Researcher: The target is a TsetseEP domain-containing protein from Tenebrioninae.

Target sequence: MYLRFLFFVATVLATLAHANPKQAIDPYDLEDQIREQLENLRSTVRGAIFASFNSIDTIVRDVYYFRNDAMSAAEIAIQQEYQAFTTQVTTLKDLAQSAGYNVDICLQINEPLLDQLPQEIIDTLMECLAFANLEVTIIQNDSRYRIDILMNEVNVFDFQLDLCAGDFLCMSPLVEAIELALVNIPQKIGLIVQEAGDLAEDLKVLIKECTDAKVAQFVTEGGIVVSDISDCIDNIMS

Starting minibinder: GDDERSREMRDPALAILERYVERLIEDGLPEAAREARAHFEAFLAEYPHLADRPEGRRIIDAIERIERYLQGQE

Predicted complex (target, then binder):
């Protein structure tokens, strides 16, 4: 039985307050002691819940920051590749014109396709980022609810104590149960926060994979359009 | 191709949503279930074209699971 650990804590407090533990334990005195322990548990659990909500909010904020960074990086990469493609098309056009050829027919259809492609890709990119926004909100809400309901374990002790109606043999086991809850409930909270963090890291991987795939899609499709322009010009000049 | 691979990578993200719904039902959280349903419905209203995709159908299925749960409460 962990009464020795309880006496260690009570001895420290009794030394400061000079309480005498040798007094006969009245059931009302034990009930008051348990209610004091329960208020300490409630305060500790409330503090752990508050700290954990701050941790979850930081996890969620980090996902939003990562998403915005991945979006910006993809947009910059697409813009850089678009500029490279337009430079290639301009060079091809200028060389053909310098050689005396009219290549406008090669550009009429394909140049507008190239110019529209960045926005078309960016529009599809926003769909996978919208999924990330939905999922991070779910991680936040699920983690907060799972943590918040752990206060119910504290509240159960209030009901158990009331049901004892001052009976010493009924109340006595609550001392050790509350002492264990002081350790076990914060540990449960910590595991929920850790799981939320692991899920958030998985989501960041999915975000990065989506944005990278869209950049690669732009490079592939833009390259095909530029190649079609080049082939058309080569045929005119041959 | 690449479209099928992109859908496969979204499966873990939707698994998070589906596990959340399972937990709401298992733990008996009708108020949180109503809030989740409203959130999923708002998402589909913002992105209505997703309702025709497998991803959107999984969200619709989650809404229906919540509705069946809430019916069973009464």
């Amino acid at each position: 039985m962990y009464l020795r650990f309880l006496f260690f804590v009570a001895t420290v407090l009794a030394t400061l307050a000079h309480a005498n533990p040798k007094q006969a334990i009245d059931p009302y005195d034990l009930e008051d002691q348990i209610r004091e322990q329960l208020e300490n548990l409630r305060s500790t659990v409330r503090g752990a819940i508050f700290a954990s909500f701050n941790s979850i909010d930081t996890i969620v904020r980090d996902v939003y920051y990562f998403r915005n960074d991945a979006m910006s990086a993809a947009e910059i990469a697409i813009q850089q590749e678009y500029q490279a493609f337009t430079t290639q098309v301009t060079t091809l056009k200028d060389l053909a014109q310098s050689a005396g050829y009219n290549v406008d027919i090669c550009l009429q259809i394909n140049e507008p396709l190239l110019d529209q492609l960045p926005q078309e890709i960016i529009d599809t990119l926003m769909e996978c980022l919208a999924f990330a926004n939905l999922e991070v909100t779910i991680i936040q809400n699920d983690s907060r609810y799972r943590i918040d309901i752990l206060m119910n374990e504290v509240n159960v002790f209030d009901f158990q104590l009331d049901l004892c109606a001052g009976d010493f043999l009924c109340m006595s086991p609550l001392v050790e149960a509350i002492e264990l809850a002081l350790v076990n409930i914060p540990q449960k909270i910590g595991l929920i926060v850790q799981e939320a963090g692991d899920l958030a890291e998985d989501l960041k991987v999915l975000i990065k994979e989506c944005t990278d795939a869209k950049v690669a899609q732009f490079v592939t499709e833009g390259g095909i359009v530029v190649s079609d322009i080049s082939d058309c010009i080569d045929n005119i000049m041959s | 191709g690449d479209d099928e691979r992109s859908r496969e990578m979204r499966d873990p993200a939707l698994a998070i949503l589906e596990r959340y719904v399972e937990r709401l039902i298992e733990d008996g959280l009708p108020e949180a279930a109503r809030e989740a349903r409203a959130h999923f419905e708002a998402f589909l209203a913002e992105y209505p074209h997703l309702a025709d995709r497998p991803e959107g159908r999984r969200i619709i299925d989650a809404i229906e699971r919540i509705e069946r749960y809430l019916q069973g409460q009464e």

Modeller: Every effect described here is computed from predicted structures, and none has been confirmed by experiment.

Researcher: The first step is P12→K/F43→L, in the binder's first and second helices. What happens?

Modeller: The pair is predicted to be strongly deleterious. In the starting design, P12 only grazes the target's L206, while F43 lies against its A130, F131 and L134. The variant has no reliable placement on the target. Leucine may fill that hydrophobic patch less well than an aromatic ring, but the lysine could also be responsible.

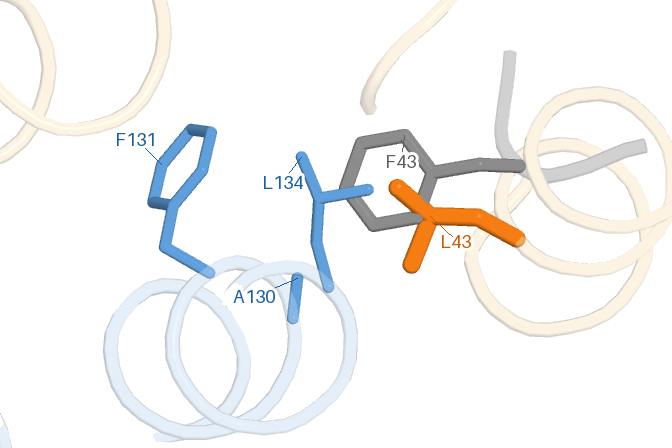
F43→L beside target A130, F131 and L134, with the old side chain gray, the new one orange and the target's residues blue. Throughout, dashed lines are the polar contacts of just the one model drawn; the description keeps to bonds found in a majority of the models.

Researcher: What about Y20→F, in the first helix?

Modeller: It ranks far below the starting design. Y20 rests against the target's I138 and D142, and with phenylalanine the model cannot settle on a complex. Only a hydroxyl is removed. It may suit the polar surroundings of D142, but no hydrogen bond is evident, so the contacts leave the size of the loss unexplained.

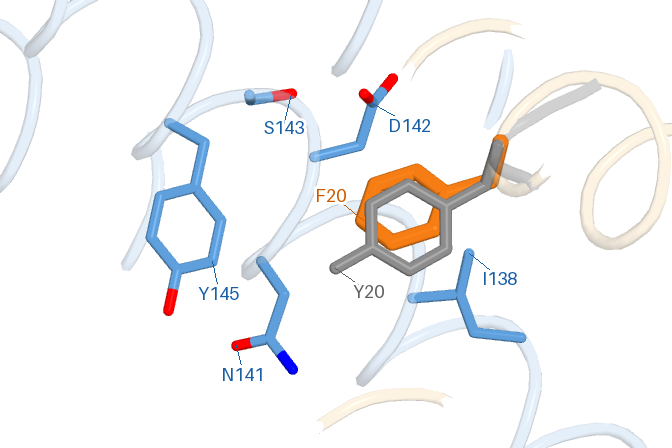
Y20→F, overlaid on the earlier pose, with target I138, N141, D142 and Y145.

Researcher: And D27→W, further along that helix?

Modeller: By the model, this design is much less likely to bind. D27 has no consistent target contact to lose, yet the variant's position becomes uncertain. Exchanging a small acid for a bulky ring might disturb the helix or its approach, though the contacts do not show a cause.

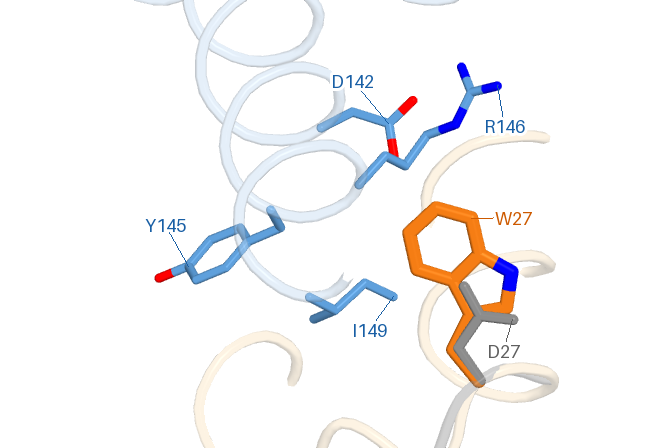
D27→W, overlaid on the earlier pose, near target D142, Y145, R146 and I149.

Researcher: How does L17→G/R23→A fare, with both in the first helix?

Modeller: It is predicted to bind more weakly, so the starting design remains the current lead. L17 touches the target's L134 and I138, and its backbone hydrogen-bonds to E135. R23 forms a salt bridge with target D142, although it also lies against the like-charged R146. No dependable pose emerges once both side chains are cut back. Lost packing, lost charge pairing and glycine's tendency to loosen helices could each contribute.

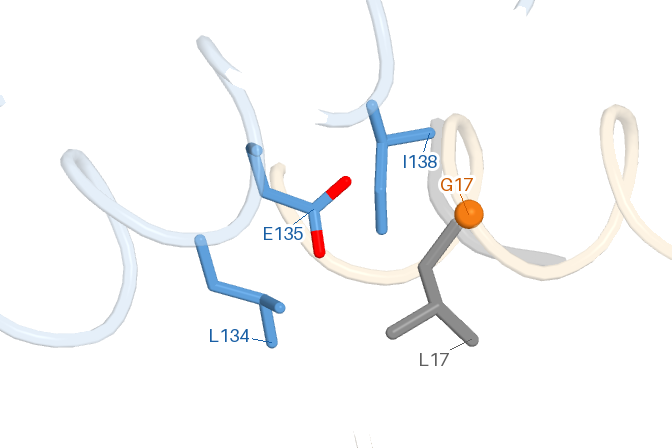
L17→G with target L134, E135 and I138.

Researcher: What does A13→V do in the same helix?

Modeller: It ranks much higher and becomes the current lead. Alanine contacts only the target's E135, whereas valine also reaches F131. Elsewhere, binder M9 trades target E209 for C128, while L17 loses its backbone hydrogen bond and H49 its packing against target E127. The likely gain is that valine's extra methyl groups fill space beside an aromatic ring that alanine is too short to reach.

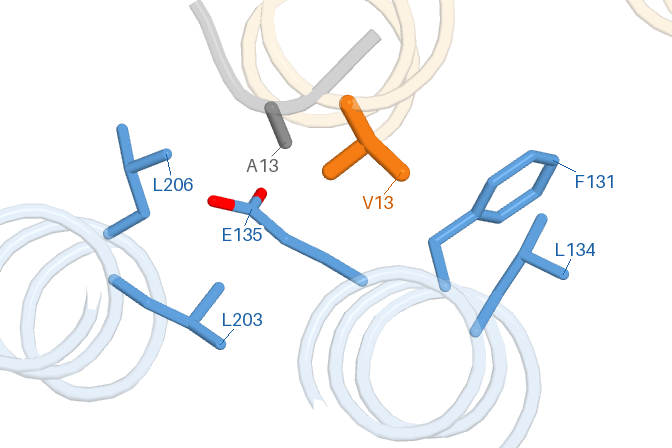
A13→V among target F131, L134, E135, L203 and L206.

Researcher: On that background, what about Y47→N, in the loop after the second helix?

Modeller: The substitution is predicted to be neutral and is not carried forward. Tyrosine lies against the target's E127 and A130, while asparagine just brushes A130. Binder H49 loses its hydrogen bond to target E127, but S6 gains one to target K214, and V13 reaches target L134. The ring seems dispensable, or these gains offset its loss.

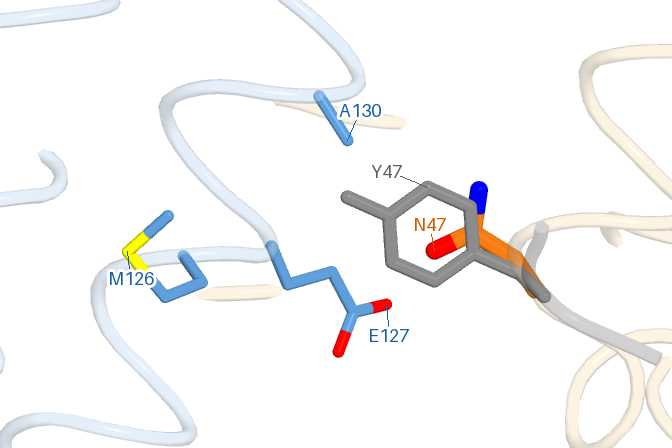
Y47→N near target M126, E127 and A130.

Researcher: Back in the first helix, what comes of L17→D?

Modeller: Predicted binding is far weaker than for the current lead. Leucine sits against the target's L134 and I138, and the aspartate variant finds no convincing pose. Burying a carboxylate against those hydrocarbon side chains would mean stripping away its water with little in return, which probably explains the drop.

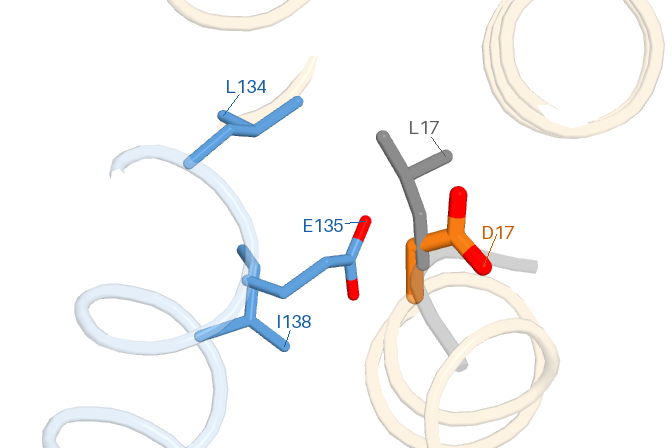
L17→D with target L134, E135 and I138.

Researcher: And E35→V, in the second helix?

Modeller: That ranks far lower. In the current lead, E35 hydrogen-bonds to the target's Y145, whereas valine keeps no lasting target contact. Its short, nonpolar side chain cannot accept a hydrogen bond, which suggests that this position needs both reach and polarity.

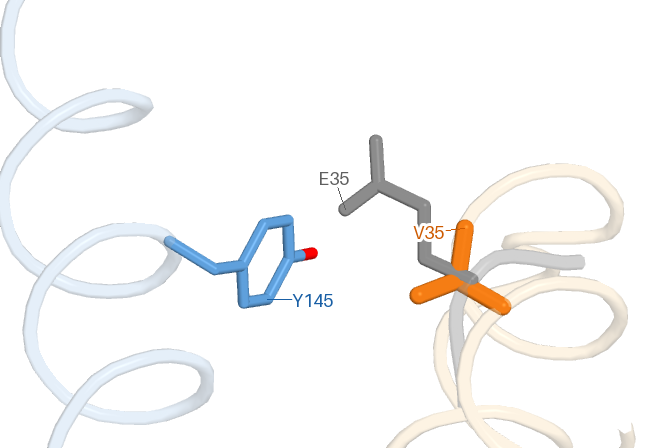
E35→V with target Y145.

Researcher: What does the model make of F43→Y?

Modeller: It predicts a strongly deleterious effect. Phenylalanine nestles against the target's A130, F131 and L134, but with tyrosine the binder's placement is unresolved. The ring is preserved, so the added hydroxyl presumably lacks either room or a polar partner in that patch.

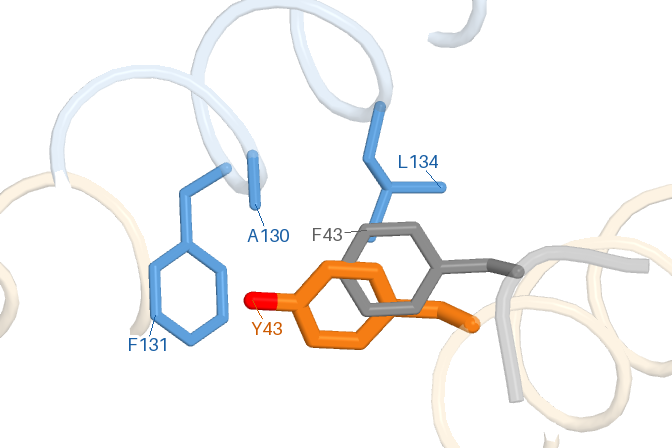
F43→Y against target A130, F131 and L134.

Researcher: And F43→N at the same position?

Modeller: The design is much less likely to bind, by the model. A small amide replaces the ring that covers target A130, F131 and L134, and again no reliable complex forms. Together with the tyrosine result and the earlier pair containing leucine, this suggests a need for both phenylalanine's shape and its nonpolar character.

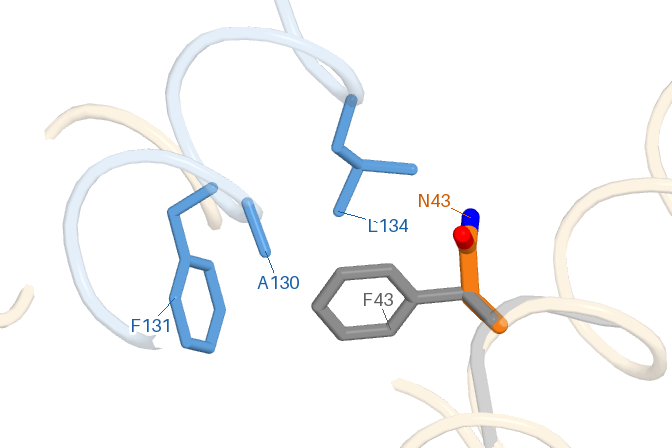
F43→N, overlaid on the earlier pose, with target A130, F131 and L134.

Researcher: How about L50→N, in the third helix?

Modeller: It ranks well below the current lead, a large drop. Both side chains touch the target's F131, but an amide is probably a poorer partner for that ring than leucine. The first helix's contacts also rearrange: M9 loses target C128, and target L206 meets binder V13 instead of P12. Keeping a contact does not necessarily preserve its value.

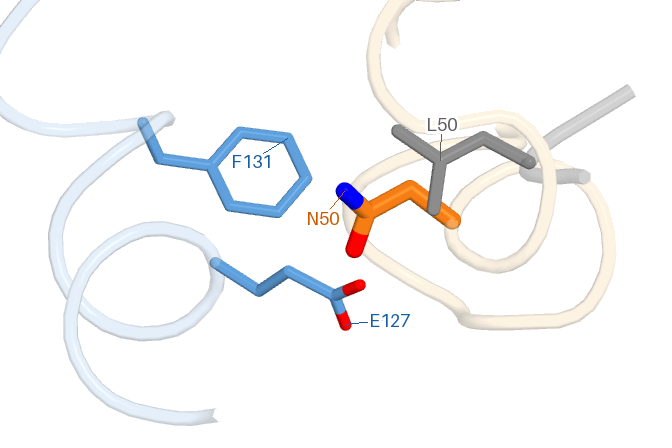
L50→N with target E127 and F131.

Researcher: What happens with G1→S/L17→V, at the N-terminus and in the first helix?

Modeller: The pair is predicted to be beneficial and joins V13 in the current lead. Neither glycine nor serine at position 1 holds a consistent target contact. V17 keeps leucine's contact with target I138 but not L134, and the pose shifts. Binder V13 gains target D202 and L206, and I16 gains I138, while contacts such as binder R10 with target F131 disappear. A smaller side chain that stays hydrophobic, unlike glycine or aspartate, may let the helix reseat, but neither substitution appears alone to earn the credit.

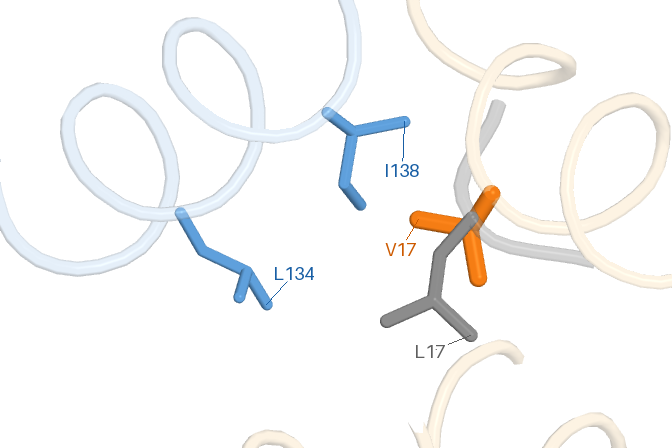
L17→V with target L134 and I138.

Researcher: What about P12→H in that design?

Modeller: It is predicted to bind much more tightly and takes over as the current lead. Proline now only skims the target's L199, whereas histidine hydrogen-bonds to its E135 and leans against L206. The pose shifts again: the backbone of binder S1 hydrogen-bonds to target Q217, and R5 meets target E209 and A213, while V13 lets go of D202 and L206. Histidine's ring can serve a polar and a nonpolar neighbour at once, and removing proline may also steady the helix.

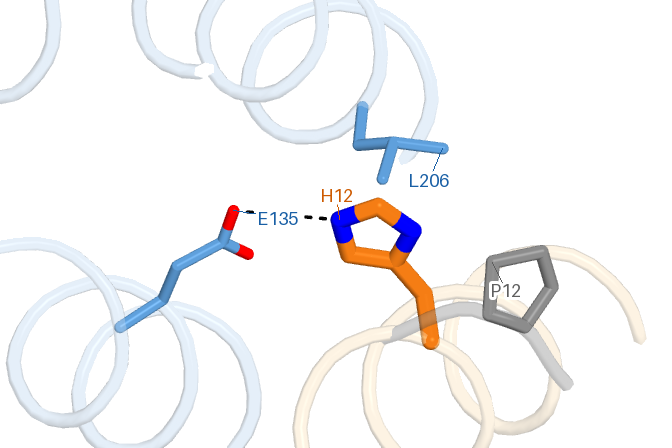
P12→H with target E135 and L206, the old binder overlaid on the new pose.

Researcher: Does H39→T, in the second helix, change anything?

Modeller: The ranking is essentially unchanged, so the current lead keeps histidine. H39 touches the target's L134 and T137, while threonine reaches only T137, and binder F40 loses target I138. Those lost contacts appear to contribute little.

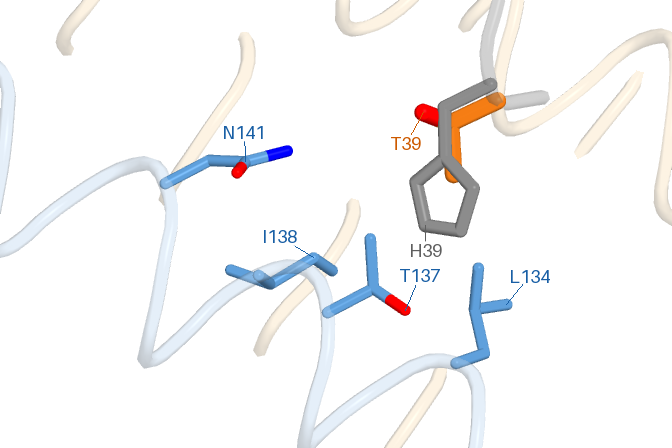
H39→T near target L134, T137, I138 and N141.

Researcher: And M9→D/E35→S, across the first two helices?

Modeller: The model makes this variant far less likely to bind. M9 now sits in a hydrophobic pocket formed by the target's C128, A132, L203, L206 and I207, and E35 hydrogen-bonds to target N141 and Y145. The variant cannot be placed reliably. Aspartate would bring charge into the pocket, and serine may be too short for those hydrogen bonds. Either could account for the loss.

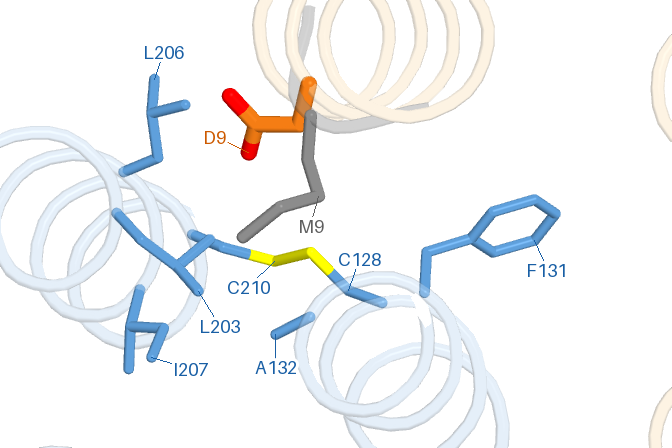
M9→D, overlaid on the earlier pose, among target C128, A132, L203, L206 and I207.

Researcher: How does H49→N fare in the third helix?

Modeller: It is predicted to be neutral and is not adopted. Histidine's hydrogen bond to the target's E127 goes, with no stable replacement from asparagine, while binder R23 gains packing against target D142. The bond seems to add little, perhaps because water can satisfy the glutamate about as well.

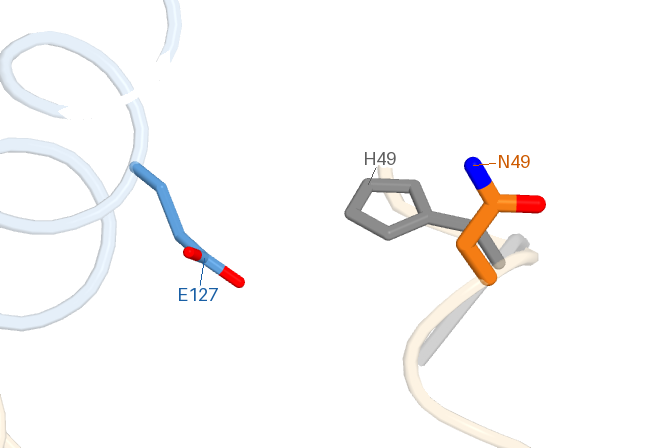
H49→N with target E127.

Researcher: And L29→A, in the loop between the first two helices?

Modeller: It ranks level with the current lead, which stays as it is. Leucine has no persistent target contact, yet alanine touches the target's Y145, as does binder L24 in this variant. Meanwhile, binder E35's hydrogen bond to target N141 becomes a simple contact. These changes may cancel out.

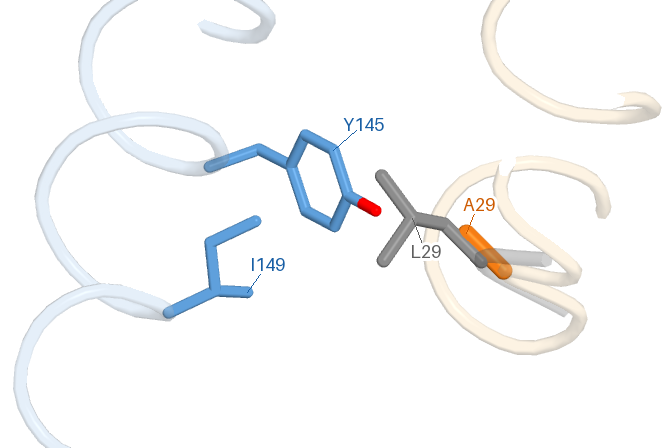
L29→A near target Y145 and I149.

Researcher: Which design ranks highest overall?

Modeller: The one carrying G1→S/P12→H/A13→V/L17→V. It ranks far above the start, and its interface is predicted with confidence.

Final sequence: SDDERSREMRDHVLAIVERYVERLIEDGLPEAAREARAHFEAFLAEYPHLADRPEGRRIIDAIERIERYLQGQE

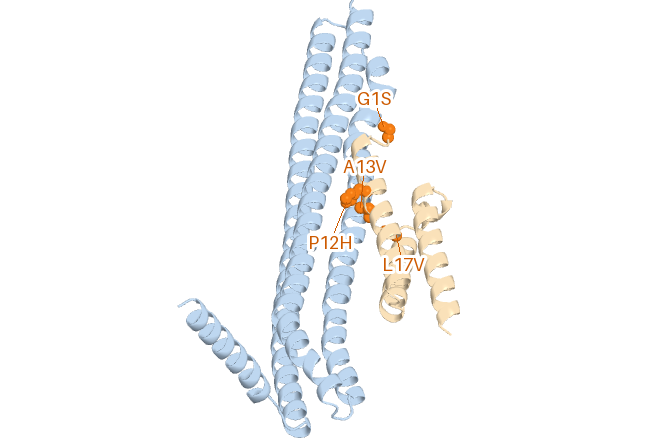
The whole final complex, with the target pale blue, the binder pale orange and the side chains that differ from the start as orange spheres.

Researcher: What does this target want from a binder?

Modeller: The predictions favor close-fitting nonpolar side chains against the target's F131, L134 and I138: valine at binder position 13, phenylalanine at 43, leucine at 50 and a hydrophobic residue at 17, where valine again touches both L134 and I138 in the final design. M9 fills the neighbouring pocket, although its role is never isolated.

Around that core, they favor histidine at binder position 12 to span target E135 and L206, glutamate at 35 to reach N141 and Y145, and tyrosine at 20 beside I138 and D142. Binder R23 pairs with target D142, but its separate contribution is unknown. Binder positions 29, 39, 47 and 49 each tolerate the smaller residue tried.

The predictions argue against charge at binder position 17, polar groups at 43 or 50, and tryptophan at 27. They also disfavor removing E35's carboxylate or Y20's hydroxyl, even though the latter looks like a conservative substitution.